Substitutions in an antibody Fv designed against a PepSY domain-containing protein from Ferroplasmaceae

Target sequence: MDIQNLKDVKNVCLQNIKDIYGENIQEFTINSIVNNGNTWDVSTEFNFEGYHYTVYISLNSDGEIIKFNQVGKTKIG

Starting Fv (numbered sequentially along each chain, with H: for heavy, L: for light and no prefix for target residues): VH: EVQLVQSGAEVKKPGSSVKVSCKASGGNFYLSAFSWVRQAPGQGLEWMGGIIIAPDTTNYAQKFQGRVTITADESTSTAYMELSSLRSEDTAVYYCARGTLTLIFYLDSWGQGTLVTVSS VL: NFMLTQPHSVSESPGKTVTISCTRSSGSIGSYGIYWYQQRPGSAPTTVIYRGDKRPSGVPDRFSGSIDSSSNSASLTISGLKTEDEADYYCQSYGGSEKIWVFGGGTKLTVL

This is the structural model for those sequences.
């Protein structure tokens, strides 16, 4: 899938997170999107199965994930 | 291009365990997901479970929950499936298959299969 | 959980067109996507369609996939049928929040 704009980045990231973690993603938030010419660097947060996650994703222009870093996983409550 | 090479065929007794390996070459192992699918003689494909390497997340089919353990070793680029408490109905060819984090459900590479025969 | 139902067998003559159906018992087929695999005798499966209608590199364009939301089904269509297309074909989908994978029962294609 070609990445043409910020809406594409958001849609790709959310779908990838759902595919990786599960459909019931809650409070999905994109904290930043940085275009570095050839890549989109995205900071995300979300809740899933009682945990709050912070995940960094880098996408190339074809929408492929080239970096993935789960930097936070904290129990909710 | 990713190639998956599985460990060789095994003959096992009922009640024992088997551990099948799946060594990947090519691609990016960290950004991969691996599924284990078995096929009993004359039967269809049956998903057993899978592992997503980067988040280190495993999921198992309900039928195998408690008997199957799927692991990976990033340093050797190898995924493993261990099935315990074997019985004759577990005789099958066991396949590993690989997808990327982008297309987890697109199994772009399949191993050659490992025949596991469970007999006394 | 859900099931994927395929016809047990289909047959057709070389040069003709065959369609293999795959019906999902619960949950929208359009929301979860459908994947198609070809398995020739004695071989590992290979993917011929992903995400309902997309073809991997190297798969001939006479293979196509489609989704029919009204019947909650997918179809694999093979036109210009060749004897090398004789194989078992499986559809597969994903179970959403349970993160389960389901294969259909398989369809044996015989090229007459």
């Amino acid at each position: 899938m070609d990445i043409q704009n910020l809406k594409d980045v958001k849609n790709v990231c959310l779908q990838n997170i759902k595919d990786i973690y599960g459909e019931n993603i809650q409070e999905f938030t994109i904290n930043s999107i940085v275009n570095n010419g050839n890549t989109w660097d995205v900071s995300t947060e979300f809740n899933f199965e009682g945990y709050h996650y912070t995940v960094y994703i880098s996408l190339n222009s074809d929408g492929e994930i080239i970096k993935f870093n789960q930097v936070g996983k904290t129990k909710i409550g | 291009e990713v190639q998956l090479v599985q460990s060789g065929a095994e003959v096992k007794k009922p009640g024992s365990s088997v551990k099948v390996s799946c060594k990947a070459s090519g691609g990016n192992f960290y950004l991969s997901a691996f599924s284990w699918v078995r096929q009993a003689p004359g039967q269809g494909l049956e998903w057993m479970g899978g592992i997503i390497i980067a988040p280190d997340t495993t999921n198992y089919a309900q039928k195998f929950q408690g008997r199957v353990t799927i692991t990976a070793d990033e340093s050797t680029s190898t995924a493993y499936m261990e099935l315990s408490s074997l019985r004759s109905e577990d005789t099958a060819v066991y396949y590993c298959a690989r997808g990327t984090l982008t297309l987890i459900f697109y199994l772009d590479s399949w191993g050659q299969g490992t025949l596991v025969t469970v007999s006394s | 959980n859900f099931m994927l139902t395929q016809p047990h067998s289909v047959s057709e003559s070389p040069g003709k067109t065959v369609t293999i159906s795959c019906t999902r018992s619960s949950g929208s087929i359009g929301s979860y996507g459908i994947y198609w695999y070809q398995q020739r005798p004695g071989s590992a499966p290979t993917t011929v369609i992903y995400r309902g209608d997309k073809r991997p590199s190297g798969v001939p364009d006479r293979f196509s996939g489609s989704i029919d939301s009204s019947s909650n089904s997918a179809s694999l269509t093979i036109s210009g049928l060749k004897t090398e297309d004789e194989a078992d074909y499986y559809c597969q989908s994903y179970g959403g929040s349970e993160k389960i994978w389901v294969f259909g029962g398989g369809t044996k294609l015989t090229v007459l």

All structures and outcomes described here are computed predictions, and none has been checked by experiment.

The first design carries H:L31R in CDR-H1 and scores far below the starting Fv. H:Leu31 rests against Ile65 and Ile66 on a strand of the target, whereas the arginine variant cannot be placed reliably. A long, charged side chain is probably a poor match for this nonpolar patch.

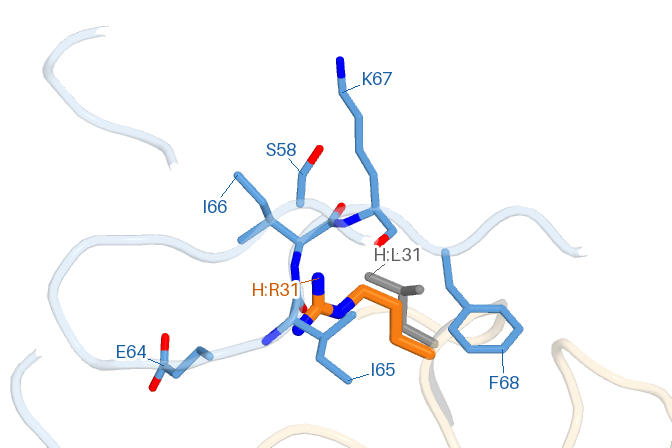
H:L31R overlaid on the starting pose near Ile65, Ile66 and Phe68, with the old side chain in gray, the new one in orange and target residues in blue. In every panel, a dashed line is a polar contact in that particular model; the text goes by what most predictions agree on, which may be fewer bonds.

L:K99M, in CDR-L3, is predicted to weaken binding greatly. L:Lys99 lies against Tyr21 at the end of a target helix and forms a hydrogen bond to its backbone. Methionine has a similar reach but cannot donate that bond, which may be why the variant has no well-defined binding mode.

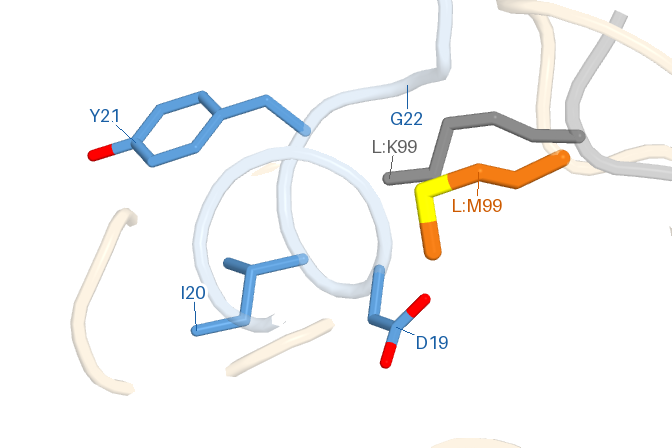
L:K99M beside target residues Asp19 to Gly22.

The CDR-H3 substitution H:F105L is expected to reduce affinity. The ring of H:Phe105 contacts Asp19 on the helix, and with leucine the arrangement of the complex becomes uncertain. The smaller, branched side chain may be unable to cover the surface that the flat ring does.

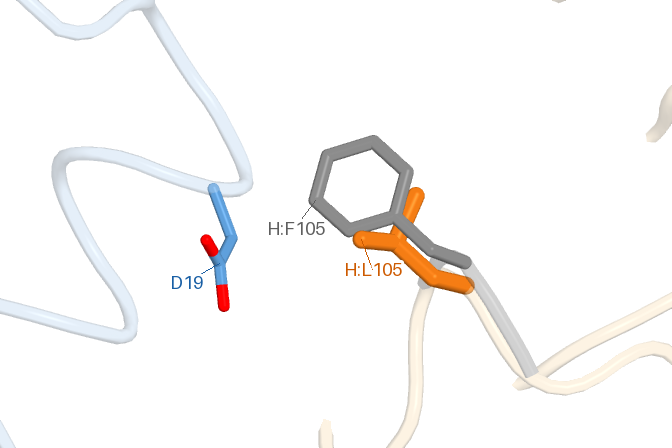
H:F105L next to target Asp19.

H:L31I is computed to be strongly unfavorable. Where leucine meets Ile65 and Ile66, its isomer gives no dependable model of the interface. The two are alike in size and hydrophobicity, so the likely cause is shape, since isoleucine branches closer to the backbone.

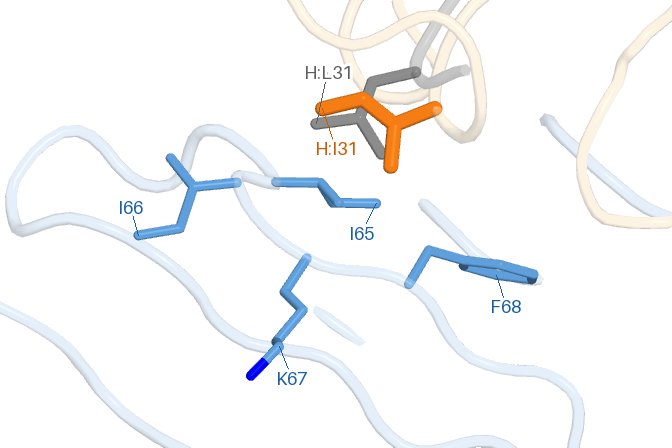
H:L31I with target residues Ile65 to Phe68.

A design with H:L31F also scores far below the starting Fv. The leucine contacts with Ile65 and Ile66 again give way to an unresolved complex. The aromatic ring may be too bulky and rigid here, supporting the inference that hydrophobicity alone is insufficient.

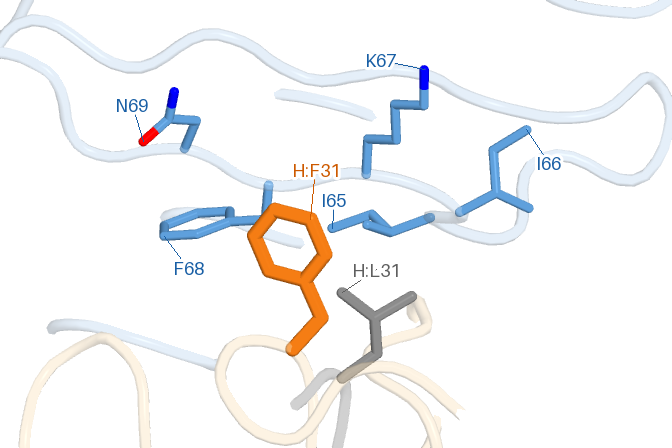
H:L31F along the target strand from Ile65 to Asn69.

L:K99L is expected to hurt considerably. Like methionine, leucine has no side-chain group that could replace the hydrogen bond from lysine to the Tyr21 backbone, and the Fv finds no convincing placement. Exposed backbone at a helix end usually favors a polar partner, which could account for both results.

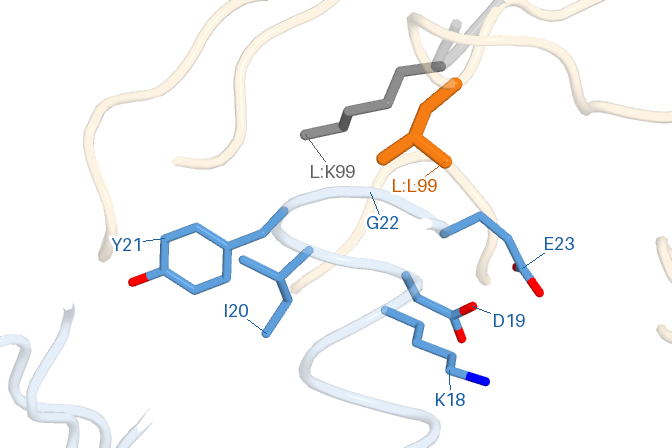
L:K99L superimposed on the starting pose, with target residues Lys18 to Glu23.

L:Y94R, in CDR-L3, is predicted to strengthen binding. L:Tyr94 only grazes Asp19, but L:Arg94 forms salt bridges with Asp19 and with Glu23 in the loop after the helix. Its long, positively charged side chain appears well suited to this acidic site. Elsewhere, H:Leu31 gains contact with Phe68 and H:Ile104 loses contact with Asp19. This design becomes the current lead.

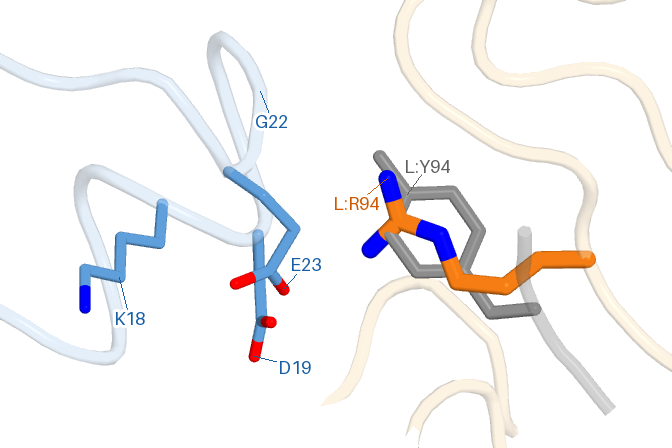
L:Y94R with target Lys18, Asp19, Gly22 and Glu23.

Added to the current lead, H:F105Y is computed to be highly unfavorable. H:Phe105 sits against Asp19, while the tyrosine variant yields no trustworthy pose. The extra hydroxyl may be hard to accommodate in this design, although the contacts do not establish a cause.

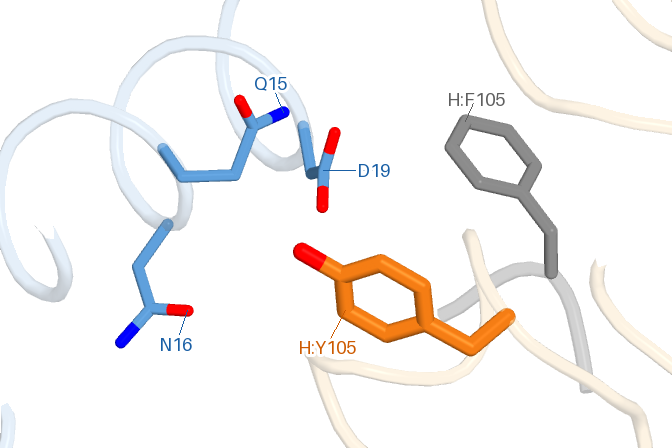
H:F105Y laid onto the earlier pose near target Gln15, Asn16 and Asp19.

H:I104K, in CDR-H3, scores below the current lead. H:Ile104 makes a hydrophobic contact with Ile20, whereas lysine merely brushes Asn16 and Asp19, and the Fv shifts on the target. H:Pro55 and H:Phe105 now reach Ile20, and L:Lys99 reaches Asp19. Along the strand, however, H:Tyr30 loses its hydrogen bond to the Phe68 backbone, H:Leu31 leaves Ile66 and H:Thr102 leaves Glu64. The new helix contacts apparently do not make up for these losses.

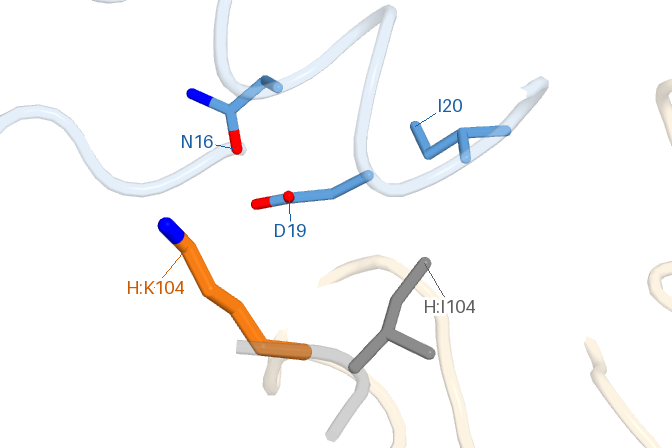
H:I104K with target Asn16, Asp19 and Ile20.

In CDR-H2, H:I52L is expected to reduce affinity sharply. Either side chain contacts Ile20, and in the variant H:Pro55 does so as well, but L:Arg94 loses its salt bridge to Glu23. Altered branching may disturb the fit of the helix enough to affect the light chain, though these changes only partly explain so large an effect.

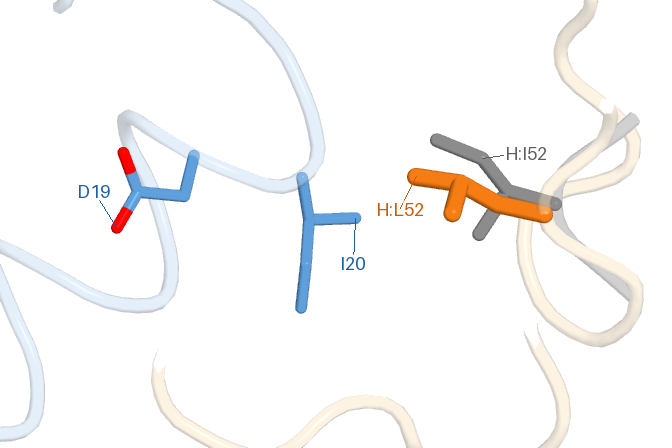
H:I52L beside target Asp19 and Ile20.

The design bearing H:Y30L in CDR-H1 scores far below the current lead. H:Tyr30 forms a hydrogen bond to the backbone of Phe68, and with leucine no reliable complex emerges. Leucine lacks both the hydroxyl and the aromatic ring, so either loss could be responsible.

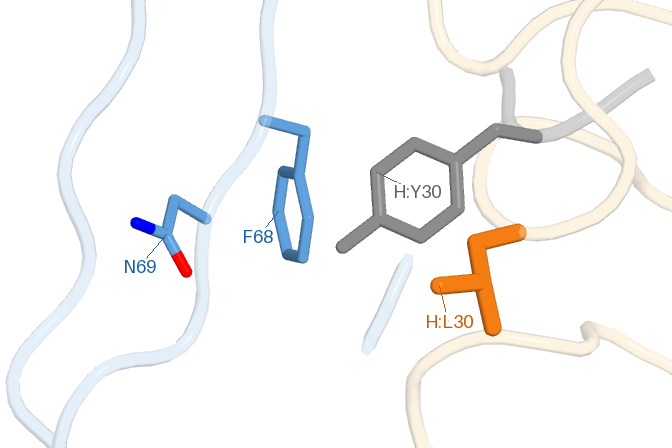
H:Y30L near target Phe68 and Asn69.

H:L31I, now in the presence of L:Arg94, is again predicted to weaken binding severely. In the current lead, H:Leu31 lies along Ile65, Ile66, Lys67 and Phe68, while isoleucine leaves the position of the Fv in doubt. The salt bridges from the light chain do not seem to relax the shape requirement at the strand.

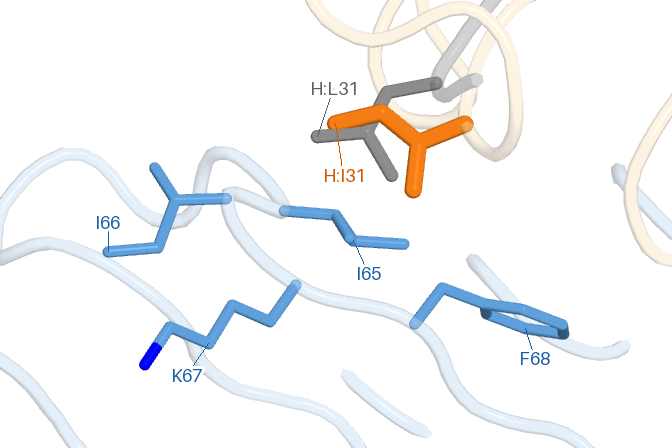
H:L31I with target Ile65, Ile66, Lys67 and Phe68.

H:P55I, in CDR-H2, is expected to enhance affinity. Proline contacts Tyr21 and Phe68 in the current lead, and isoleucine keeps the same partners, so the contacts alone do not explain the gain. Isoleucine may fill the space by these aromatic residues more fully, or removing proline may let the loop settle. This design, which retains L:Y94R, becomes the current lead.

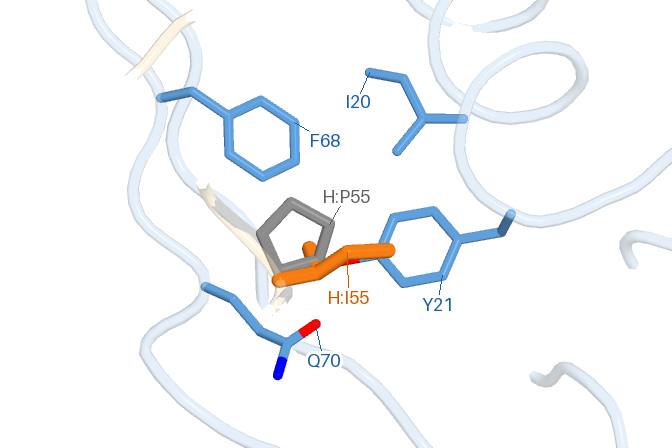
H:P55I among target Ile20, Tyr21, Phe68 and Gln70.

On this background, H:F105Y scores about level with the current lead and is not carried forward. Tyrosine rests against Asp19 just as phenylalanine does. Only H:P55I separates this design from the earlier tyrosine variant, which suggests that H:Ile55 makes the interface more tolerant of the hydroxyl.

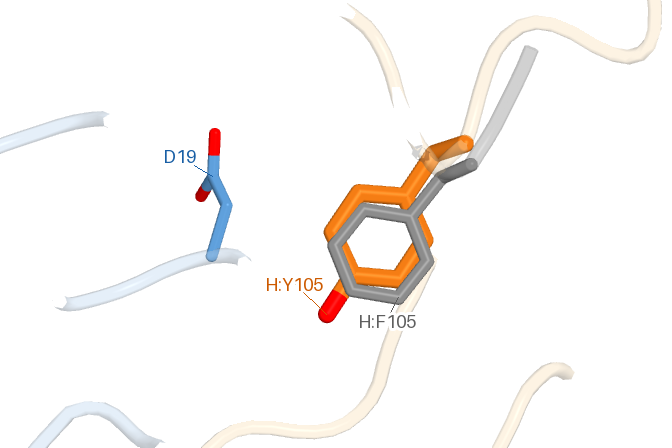
H:F105Y next to target Asp19.

H:I104N is expected to hurt substantially. H:Ile104 contacts Asp19 and Ile20 in the current lead, and the asparagine variant has no clear binding mode. Together with the lysine result, this points to a need for a nonpolar side chain against Ile20.

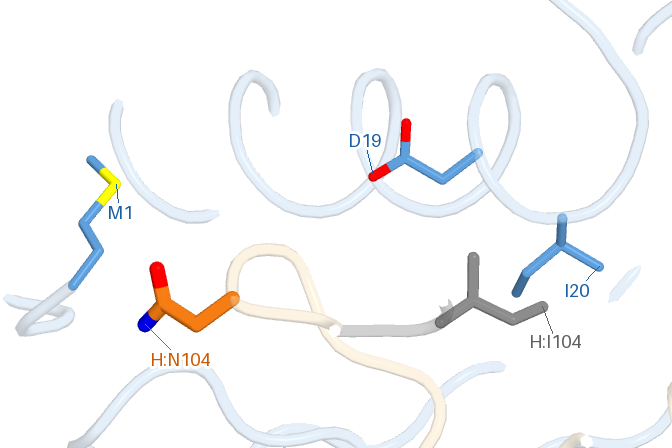
H:I104N overlaid on the earlier pose, with target Met1, Asp19 and Ile20.

L:K99T is computed to be favorable. In the current lead, L:Lys99 leans on Tyr21 without the hydrogen bond it makes in the starting Fv. L:Thr99 instead forms hydrogen bonds to the backbone of Asp19 and Ile20, and L:Ser97 gains a backbone-to-backbone hydrogen bond with Glu23. Set against methionine and leucine, both tested on the starting Fv, threonine suggests that hydrogen bonding matters more here than length or charge. The substitution joins L:Y94R and H:P55I in the current lead.

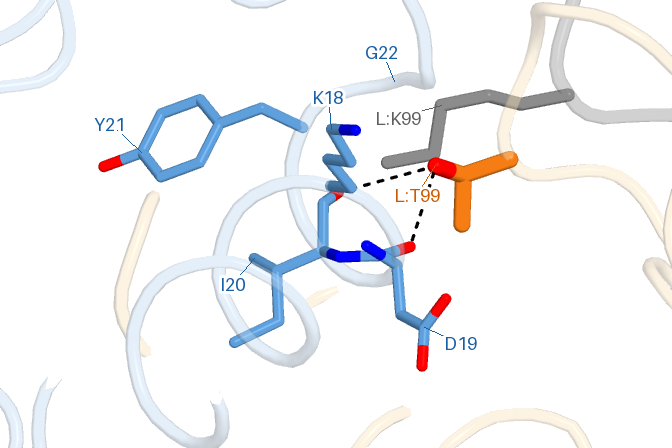
L:K99T beside target residues Lys18 to Gly22.

The reversion L:R94Y is predicted to weaken binding markedly. The salt bridges to Asp19 and Glu23 are replaced by a glancing contact with Asp19, and H:Leu31 also loses touch with Ile65, Lys67 and Phe68. The arginine may therefore help to seat the whole Fv, including its heavy chain.

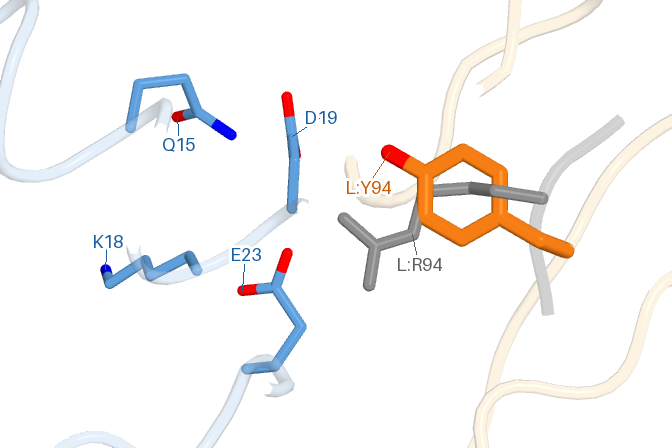
L:R94Y with target Gln15, Lys18, Asp19 and Glu23.

With L:R94H, the design scores below the current lead. Histidine makes no persistent contact with the target in place of the salt bridges, and the hydrogen bonds from L:Ser97 to Glu23 and from L:Thr99 to Asp19 and Ile20 disappear. Being shorter and mostly uncharged at neutral pH, histidine probably cannot hold CDR-L3 against the acidic site.

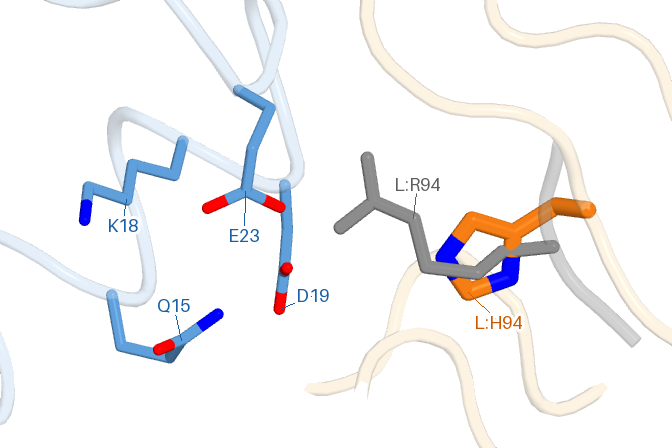
L:R94H near target Gln15, Lys18, Asp19 and Glu23.

The best design overall combines H:P55I, L:Y94R and L:K99T. It scores far above the starting Fv, and its interface is modelled with confidence.

Its sequence is: VH: EVQLVQSGAEVKKPGSSVKVSCKASGGNFYLSAFSWVRQAPGQGLEWMGGIIIAIDTTNYAQKFQGRVTITADESTSTAYMELSSLRSEDTAVYYCARGTLTLIFYLDSWGQGTLVTVSS VL: NFMLTQPHSVSESPGKTVTISCTRSSGSIGSYGIYWYQQRPGSAPTTVIYRGDKRPSGVPDRFSGSIDSSSNSASLTISGLKTEDEADYYCQSRGGSETIWVFGGGTKLTVL

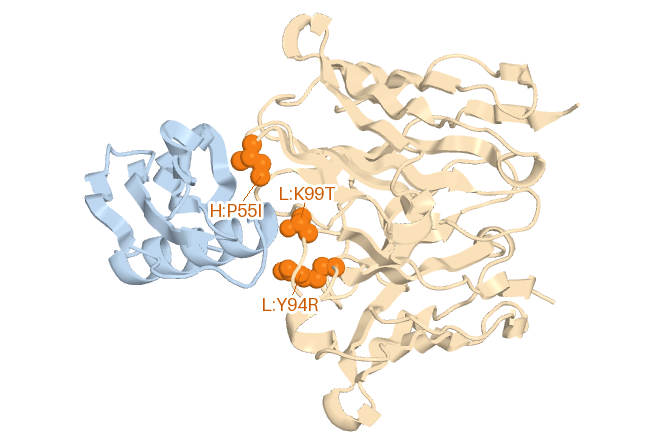
The whole final complex, with the target in pale blue, the Fv in pale orange and the side chains that differ from the start as orange spheres.

The predictions favor a binder that combines polar contacts at the end of the target helix with closely fitted nonpolar contacts across the helix and strand. In the light chain, they favor a long cationic side chain, L:Arg94, for Asp19 and Glu23, and a small hydrogen-bonding one, L:Thr99, for the backbone of Asp19 and Ile20. In the heavy chain, they favor H:Ile52 and H:Ile104 against Ile20, H:Ile55 among Ile20, Tyr21, Phe68 and Gln70, H:Leu31 along Ile65 to Phe68, and H:Tyr30 bonded to the Phe68 backbone. An aromatic ring is preferred at H:105, with phenylalanine the safer choice across backgrounds. H:Ala54, H:Leu101 and H:Thr102 also contact the target, but their preferences are untested.

The predictions argue against charged or polar replacements at H:31 and H:104, nonpolar ones at L:99, tyrosine or histidine at L:94, and leucine at H:30 or H:105. Even a change of shape among hydrophobic residues, such as isoleucine or phenylalanine at H:31 or leucine at H:52, is expected to reduce affinity greatly.